We start with an antibody Fv whose heavy chain (HC) and light chain (LC) sit against a helical surface of an ANR family transcriptional regulator from Pasteurellaceae. The structures and binding effects here are all predictions, and none has been measured.

The target sequence: MDEKEQKHKEVAEKAAETERNGDYEKAARYWTKASLLTAKSAEFNWCNARSQFCQRMATRPFTGASK

The starting design: VH: QVQLPESGPRLVKPSETLSLTCSVSGESIISIDTLWTWIRQHPGKGLEWIGNIYDEEVINYSPSLKTRLTISIDTSKNQFYLRLNSATAADTAVYYCARIRLDQVTPFVSAHLMDVWGQGTTVTVSS VL: DIVMTQSPLSLPVTPGEPASISCRSSQSLLGSNGYNYVDWYLQKPGQSPQLLIYLASNRASGVPDRFSGSGSGTYFTLKISRVEAEDVGVYYCMQNLQHPPTFGQGTKVEIK

Predicted complex (target, then binder):
Amino acid sequence: MDEKEQKHKEVAEKAAETERNGDYEKAARYWTKASLLTAKSAEFNWCNARSQFCQRMATRPFTGASK
Amino acid sequence: QVQLPESGPRLVKPSETLSLTCSVSGESIISIDTLWTWIRQHPGKGLEWIGNIYDEEVINYSPSLKTRLTISIDTSKNQFYLRLNSATAADTAVYYCARIRLDQVTPFVSAHLMDVWGQGTTVTVSS
Amino acid sequence: DIVMTQSPLSLPVTPGEPASISCRSSQSLLGSNGYNYVDWYLQKPGQSPQLLIYLASNRASGVPDRFSGSGSGTYFTLKISRVEAEDVGVYYCMQNLQHPPTFGQGTKVEIK
């Protein structure tokens, strides 16, 4: 396996774990980093979509409707 | 407003190391959606990509320069750096740093935009 | 590396008239997502390059609507619907599909 693609998988797993733990700012950063470690366009775009989701979650104002 | 001044020696002797600094002002060099880039422009010729850096672990180099090239980042100084060993006359160029912003074109497609460039610094490699 | 070839290399223009610059790539720049990974830059005299168009046809922020990009696969065009004096400089296309990103040779646009 390409060393860069192995690193991609490791960082993507870290991003997912961080997201599950609710640390959305850090998860967004890991997702963007994962997107930069793959040459596959589907994985690049998926990771960036997760990063954008996490960025929105990290900056979402409290509304009382949040769970 | 983001500015990216380049600095370093303007004259480098052959076989010595070309070293440049890009100082980022107007934003933090650490950002979720930003990479930092070196580009050069040879006399009477076009633009050549040198490499980019996201952090200490994610760095990309031009294959033609990779064996001589180091790009690094210092977050405490808000700077990133170019080192090119074993300089030759072929390395004479105007050197630019630039910002790549990752931007969402659609919810499913992102693009790399080199949307902010430094003013450029001329480096001459000559004996 | 993907070779980008621009035509023409020199383009004298009269203000108020349209202008067109082409860029041809040695390989298709059409990604699996249906987007073409071509960007266009303008370098005005004495200035650093500035982004005009990304992903073949999207105007960057602040770029006037007289600039438009089109094309697919291996052939791409930048058009200026009505050239203004401030549009002089060197225009570059760039592919960003594969590393290393590579530029065309440039097209110098100047007033006749």

Numbering runs sequentially along each chain, without an antibody numbering scheme.

The heavy chain does most of the touching. In CDR-H1, the backbone of HC Ser31 hydrogen-bonds to target Arg29, HC Ile32 rests against target Ala28, Arg29 and Gln55, and HC Asp33 hydrogen-bonds to target Gln52 and Gln55. HC Leu35 meets target Leu36.

In CDR-H2, HC Tyr54 lies across target Thr32, Lys33 and Leu36, with HC Val58 nearby. HC Asp55 and Glu57 form salt bridges with target Lys33, and HC Asn60 hydrogen-bonds to target Lys4. CDR-H3 gathers HC Leu102, Ser110 and His112 around target Phe44.

Our first variant combines HC D33R with LC N33D, and it comes out ahead in the prediction. HC Arg33 keeps the hydrogen bond to target Gln55 and trades the one to Gln52 for one to Ser51. In CDR-L1, Asn33 only grazed target Asn45, whereas Asp33 hydrogen-bonds to it. Nearby, the backbone of HC Ile32 gains a bond to target Thr32, while HC Ser31 loses its bond to Arg29.

Arginine's reach and aspartate's ability to accept hydrogen bonds both plausibly suit these polar patches, but we cannot divide the credit. Both edits go into the template, the running best on which each new variant is built.

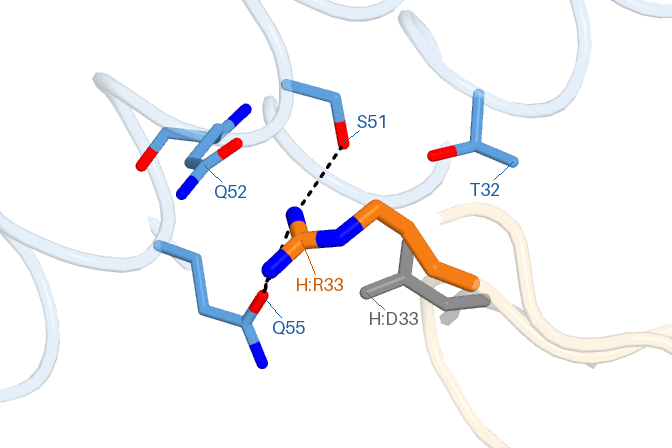
HC D33R with target Thr32, Ser51, Gln52 and Gln55, showing the old side chain in gray, the new one in orange and the target's residues in blue. Dashes in these pictures mark polar contacts in a single prediction; the discussion ignores those that don't recur across predictions.

Next comes HC H112R in CDR-H3, and predicted affinity is higher. Histidine and arginine both lie against target Phe44, and the backbone bond from HC Ser31 to target Arg29 returns. A positively charged guanidinium group can interact favorably with an aromatic ring, which may be the advantage, though that is an inference. HC Arg112 joins the template.

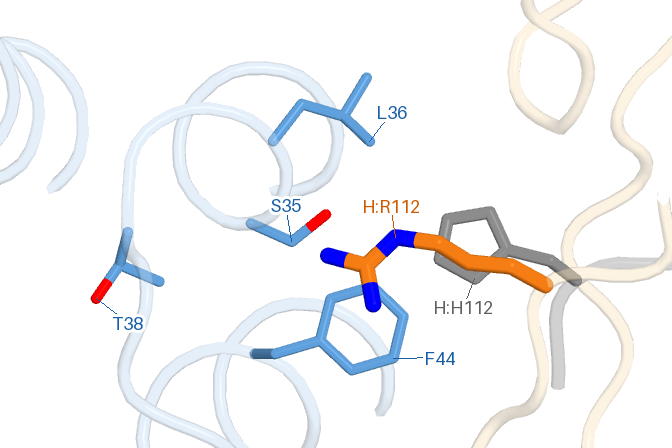
HC H112R with target Ser35, Leu36, Thr38 and Phe44.

With HC L35T and HC R112N together, the design falls far behind in the prediction. Leucine nestled against target Leu36, and the shorter, more polar threonine scarcely reaches it. Asparagine still contacts target Phe44 but lacks arginine's charge and length. A new hydrogen bond from HC Gln104 to target Gln52 evidently does not compensate. Either edit could be responsible, and we keep neither.

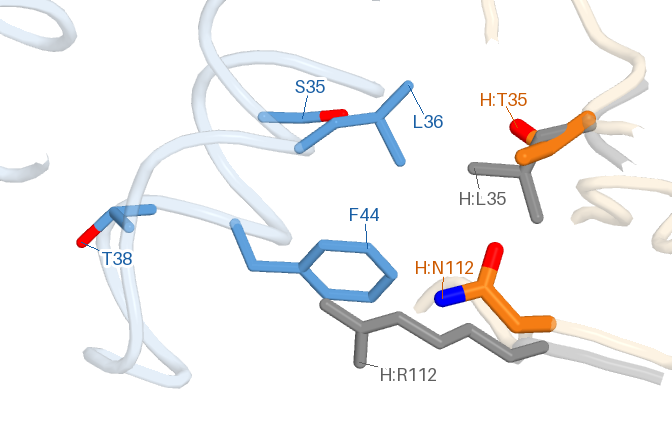
HC R112N and HC L35T with target Ser35, Leu36, Thr38 and Phe44.

HC F108H, also in CDR-H3, leaves predicted affinity about where it was. Phenylalanine only brushes target Asn45, and so does histidine. With so little contact, a more polar ring seems to have little to act on. The template keeps HC Phe108.

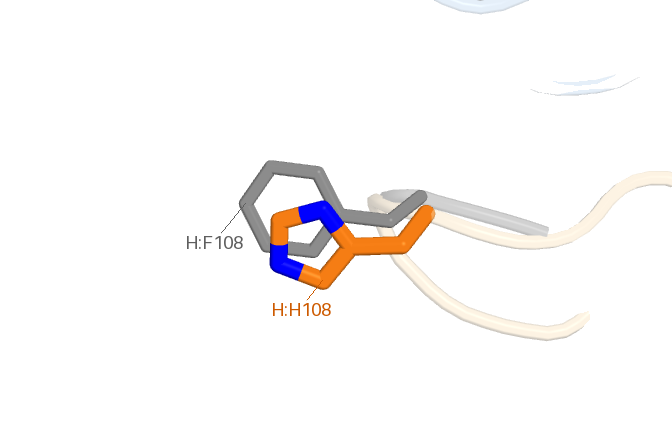
HC F108H, with no target residue near enough to be drawn.

Now we pair HC L35P with HC Y54D, and predicted affinity is much lower. In the template, HC Leu35 contacts target Leu36, while HC Tyr54 hydrogen-bonds to target Arg29 and lies along Arg29, Thr32, Lys33 and Leu36. The variant has no reliable placement on the target, so we cannot describe new contacts. Proline could distort the backbone, and aspartate removes a broad aromatic surface, but this pair cannot separate those effects. Both edits are dropped.

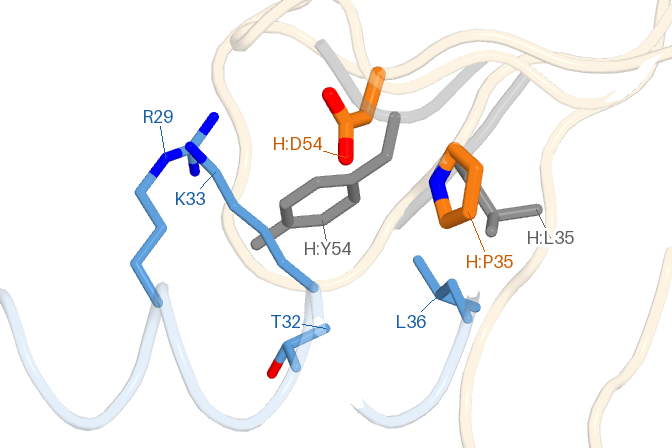
HC Y54D and HC L35P, laid onto the earlier design's pose, with target Arg29, Thr32, Lys33 and Leu36.

For HC F108Y, the prediction is roughly level with the template. Tyrosine skims target Asn45 just as phenylalanine does, and the HC Ser31 bond to target Arg29 disappears without evident cost. The rings tried here seem interchangeable, and the template is unchanged.

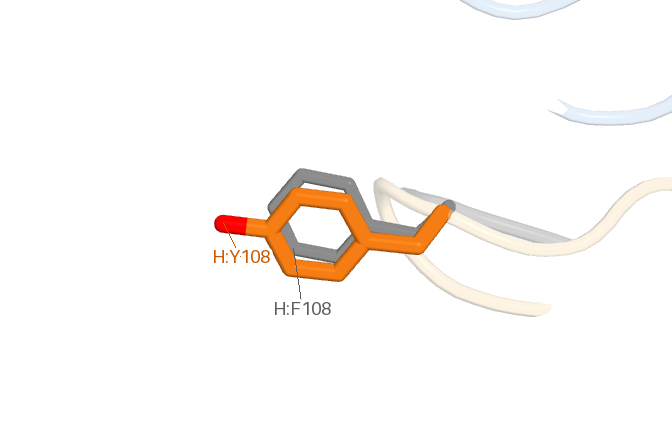
HC F108Y, with no target residue within drawing range.

The variant carrying HC L102R and LC D33G comes out behind in the prediction. HC Leu102 sat against target Phe44. Arginine instead leans on target Asn48 and hydrogen-bonds to Thr32, Asn48, Ser51 and Gln55. LC Gly33, with no side chain, gives up the bond to target Asn45, although LC Tyr37 picks one up.

Other contacts shift too. LC Ser32 trades its hydrogen bond to target Ser41 for packing against Ser41 and Ala42, HC Arg33 comes off target Gln52, and HC Ser31 loses its bond to Arg29. Perhaps the new polar contacts fail to repay the lost hydrophobic one, or perhaps the glycine is the cost. Added hydrogen bonds do not guarantee a better prediction, and neither edit is kept.

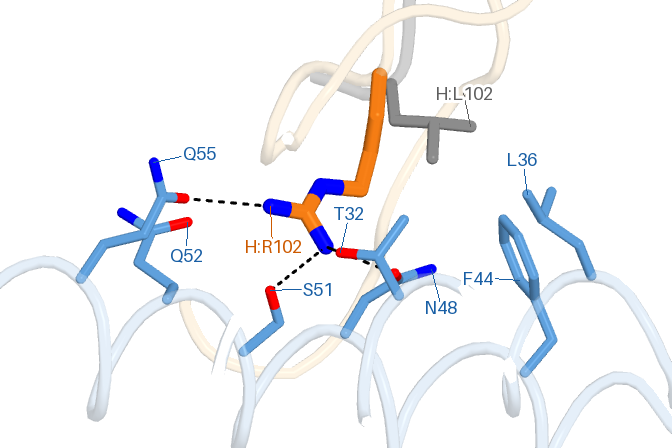
HC L102R with target Thr32, Leu36, Phe44, Asn48, Ser51, Gln52 and Gln55.

Here is HC Y54D by itself, and it lands far behind in the prediction. Where tyrosine spanned target Arg29, Thr32, Lys33 and Leu36, the aspartate variant again has no dependable pose. This edit is therefore enough to cause a large loss without the proline. An acid might look attractive beside an arginine and a lysine, but the likely need is for a large ring that covers their aliphatic stems and the adjacent leucine. HC Tyr54 stays.

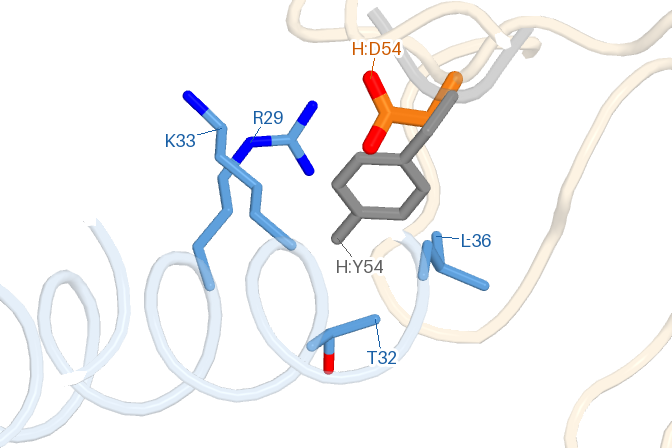
HC Y54D, laid onto the earlier design's pose, with target Arg29, Thr32, Lys33 and Leu36.

Combining HC R33D, a return to the starting residue, with HC R112F makes predicted affinity much lower. HC Arg33 touched target Gln52 and hydrogen-bonded to Ser51 and Gln55, while aspartate bonds to Thr32, Gln52 and Gln55. HC Phe112 keeps the contact with target Phe44 and adds Leu36. Across the interface, LC Asp33 loses its bond to target Asn45.

These contacts do not readily explain so large a drop. It fits a preference for arginine at one or both positions, and the template retains both.

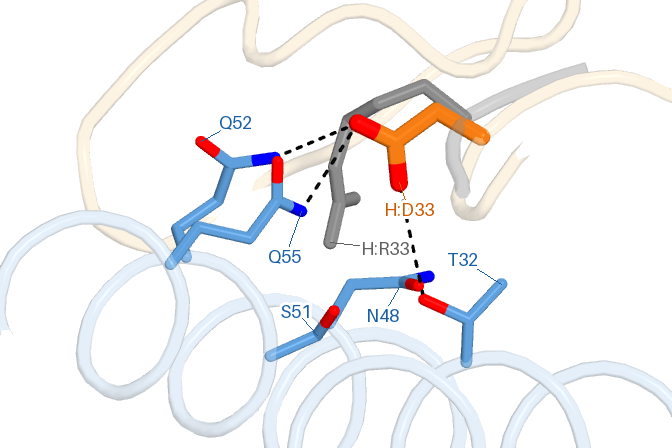
HC R33D with target Thr32, Asn48, Ser51, Gln52 and Gln55.

In CDR-H2, HC Y54I with HC D55T puts the design far behind in the prediction. Of tyrosine's contacts, isoleucine preserves only target Leu36, and neutral threonine loses aspartate's salt bridge to target Lys33. The backbone bonds of HC Ser31 and Ile32 also go, while HC Ile30 gains one to target Arg29. Both the ring and the charge may matter, although the aspartate is never changed alone. We carry neither edit forward.

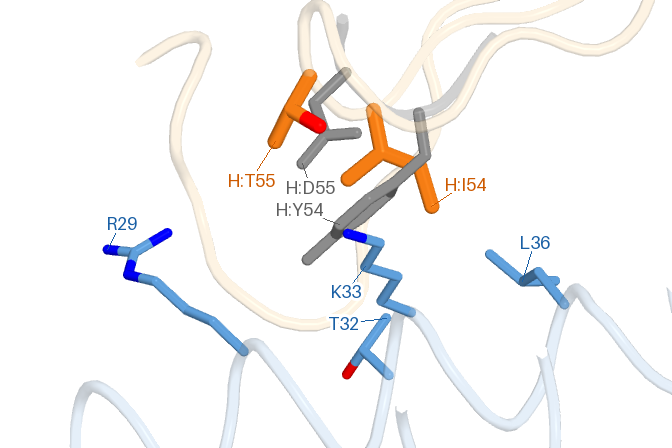
HC Y54I and HC D55T with target Arg29, Thr32, Lys33 and Leu36.

In CDR-L1, LC N36S with LC Y37R gives higher predicted affinity. Neither asparagine nor serine at LC position 36 holds a lasting contact with the target. LC Tyr37 rested on target Ser41, whereas arginine only grazes Ser41 and Asn45, and LC Ser32 loses its hydrogen bond to Ser41. The contacts do not explain the gain, and we cannot assign it to either edit. Both enter the template.

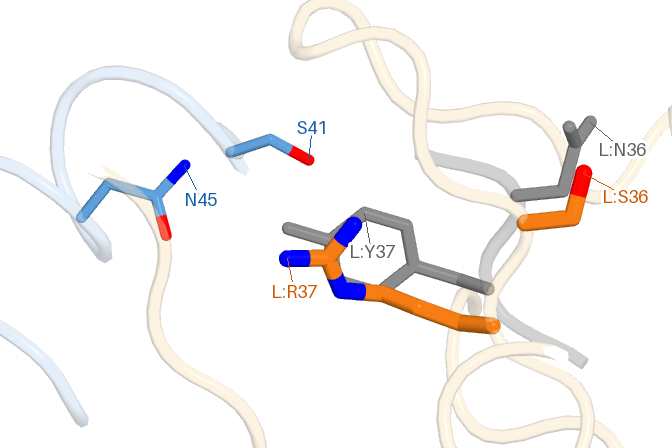
LC Y37R and LC N36S with target Ser41 and Asn45.

LC A56V in CDR-L2, together with LC H99R in CDR-L3, makes no clear difference to predicted affinity. Position 56 stays out of steady contact either way. Histidine had no regular partner, and arginine brings a positive charge near target Lys4. LC Ser32 gains hydrogen bonds to the backbone of target Ser41 and Ala42, and LC Asp33 settles against Ser41, while HC Val58 leaves target Leu37. These shifts may cancel or simply be minor, and the template stands.

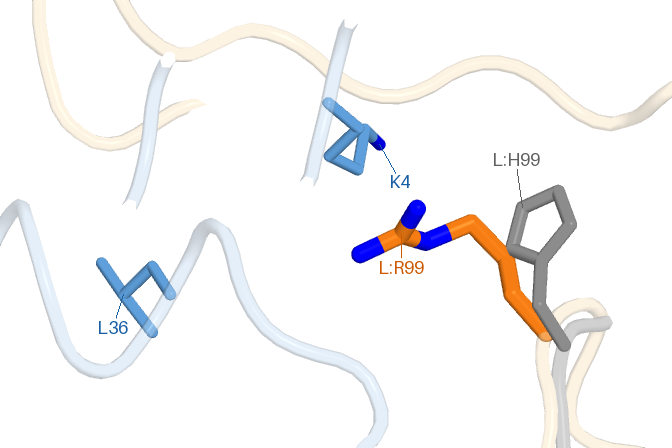
LC H99R with target Lys4 and Leu36.

Taken alone, LC H99R also runs about even in the prediction. Arginine again approaches target Lys4, where histidine made no steady contact. Like charges repel, but these flexible side chains may have room to avoid each other. We keep the histidine.

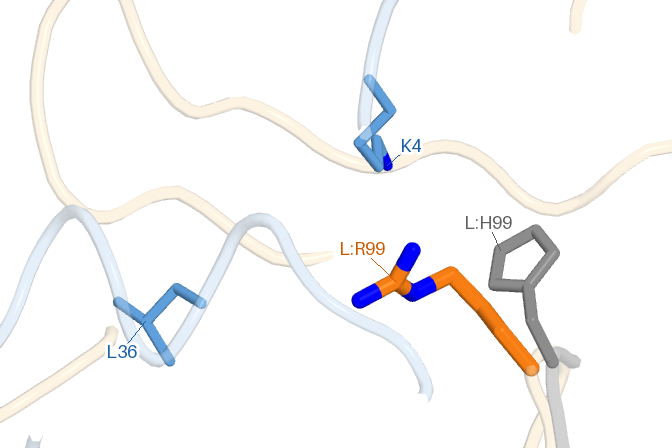
LC H99R with target Lys4 and Leu36.

Next door, LC Q98L leaves predicted affinity essentially unchanged. Neither glutamine nor leucine engages the target consistently, so the added hydrophobic surface presumably has nothing to bury itself against. The edit is not adopted.

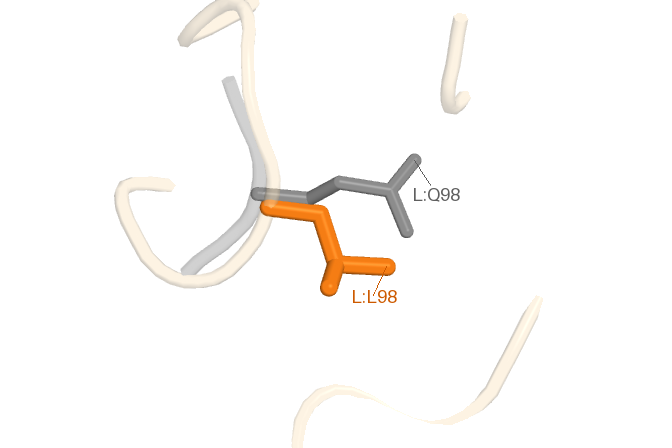
LC Q98L, with no target residue close enough to appear.

Back in CDR-H1, HC I32V comes out about even with the template in the prediction. Valine preserves the contacts with target Ala28 and Gln55 and the backbone bond to Thr32, and it also touches Arg29. Either branched hydrophobic side chain appears to fit, and the template keeps isoleucine.

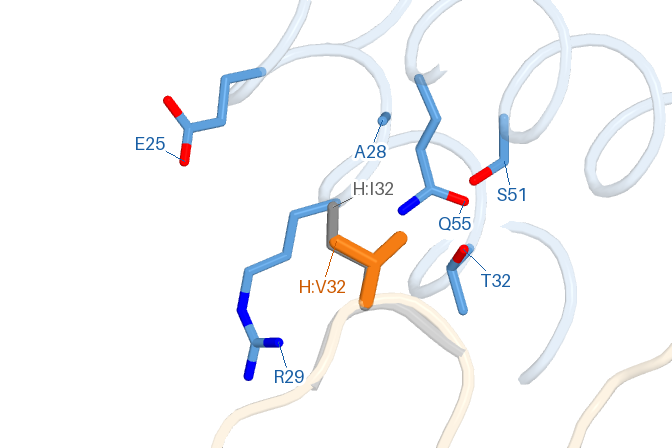
HC I32V with target Glu25, Ala28, Arg29, Thr32, Ser51 and Gln55.

The best design overall carries HC D33R and H112R with LC N33D, N36S and Y37R. It comes out far ahead of the start in the prediction, and its interface is modelled with confidence.

The final design: VH: QVQLPESGPRLVKPSETLSLTCSVSGESIISIRTLWTWIRQHPGKGLEWIGNIYDEEVINYSPSLKTRLTISIDTSKNQFYLRLNSATAADTAVYYCARIRLDQVTPFVSARLMDVWGQGTTVTVSS VL: DIVMTQSPLSLPVTPGEPASISCRSSQSLLGSDGYSRVDWYLQKPGQSPQLLIYLASNRASGVPDRFSGSGSGTYFTLKISRVEAEDVGVYYCMQNLQHPPTFGQGTKVEIK

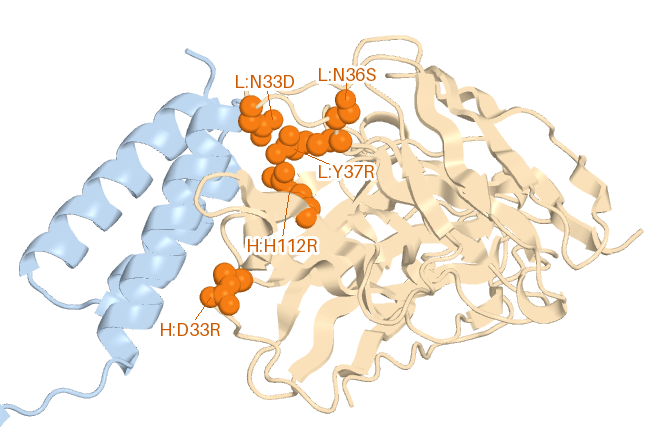
The whole final complex, with the target in pale blue, the binder in pale orange and the side chains that differ from the start as orange spheres.

So what does this target want? Along target Arg29, Thr32, Lys33 and Leu36, the predictions favor the broad ring of HC Tyr54, with HC Leu35 against Leu36 and the acidic HC Asp55 and Glu57 beside Lys33. At target Phe44, they favor HC Arg112, the one improvement isolated by a single edit, accompanied by hydrophobic HC Leu102.

On the polar patches, they favor a long hydrogen-bond donor, HC Arg33, at target Gln52 and Gln55, and an acceptor, LC Asp33, at target Asn45, though these gained only as a pair. LC Ser36 and Arg37 are also favored together, for unclear reasons. HC positions 32 and 108 and LC positions 56, 98 and 99 tolerate the edits tried without a clear predicted benefit.

Above all, the predictions argue against exchanging HC Tyr54 for a small acid. With less certainty, since those edits came in pairs, they discourage shrinking HC Leu35, neutralizing HC Asp55, replacing either heavy-chain arginine, or trading the hydrophobic contact of HC Leu102 for extra hydrogen bonds.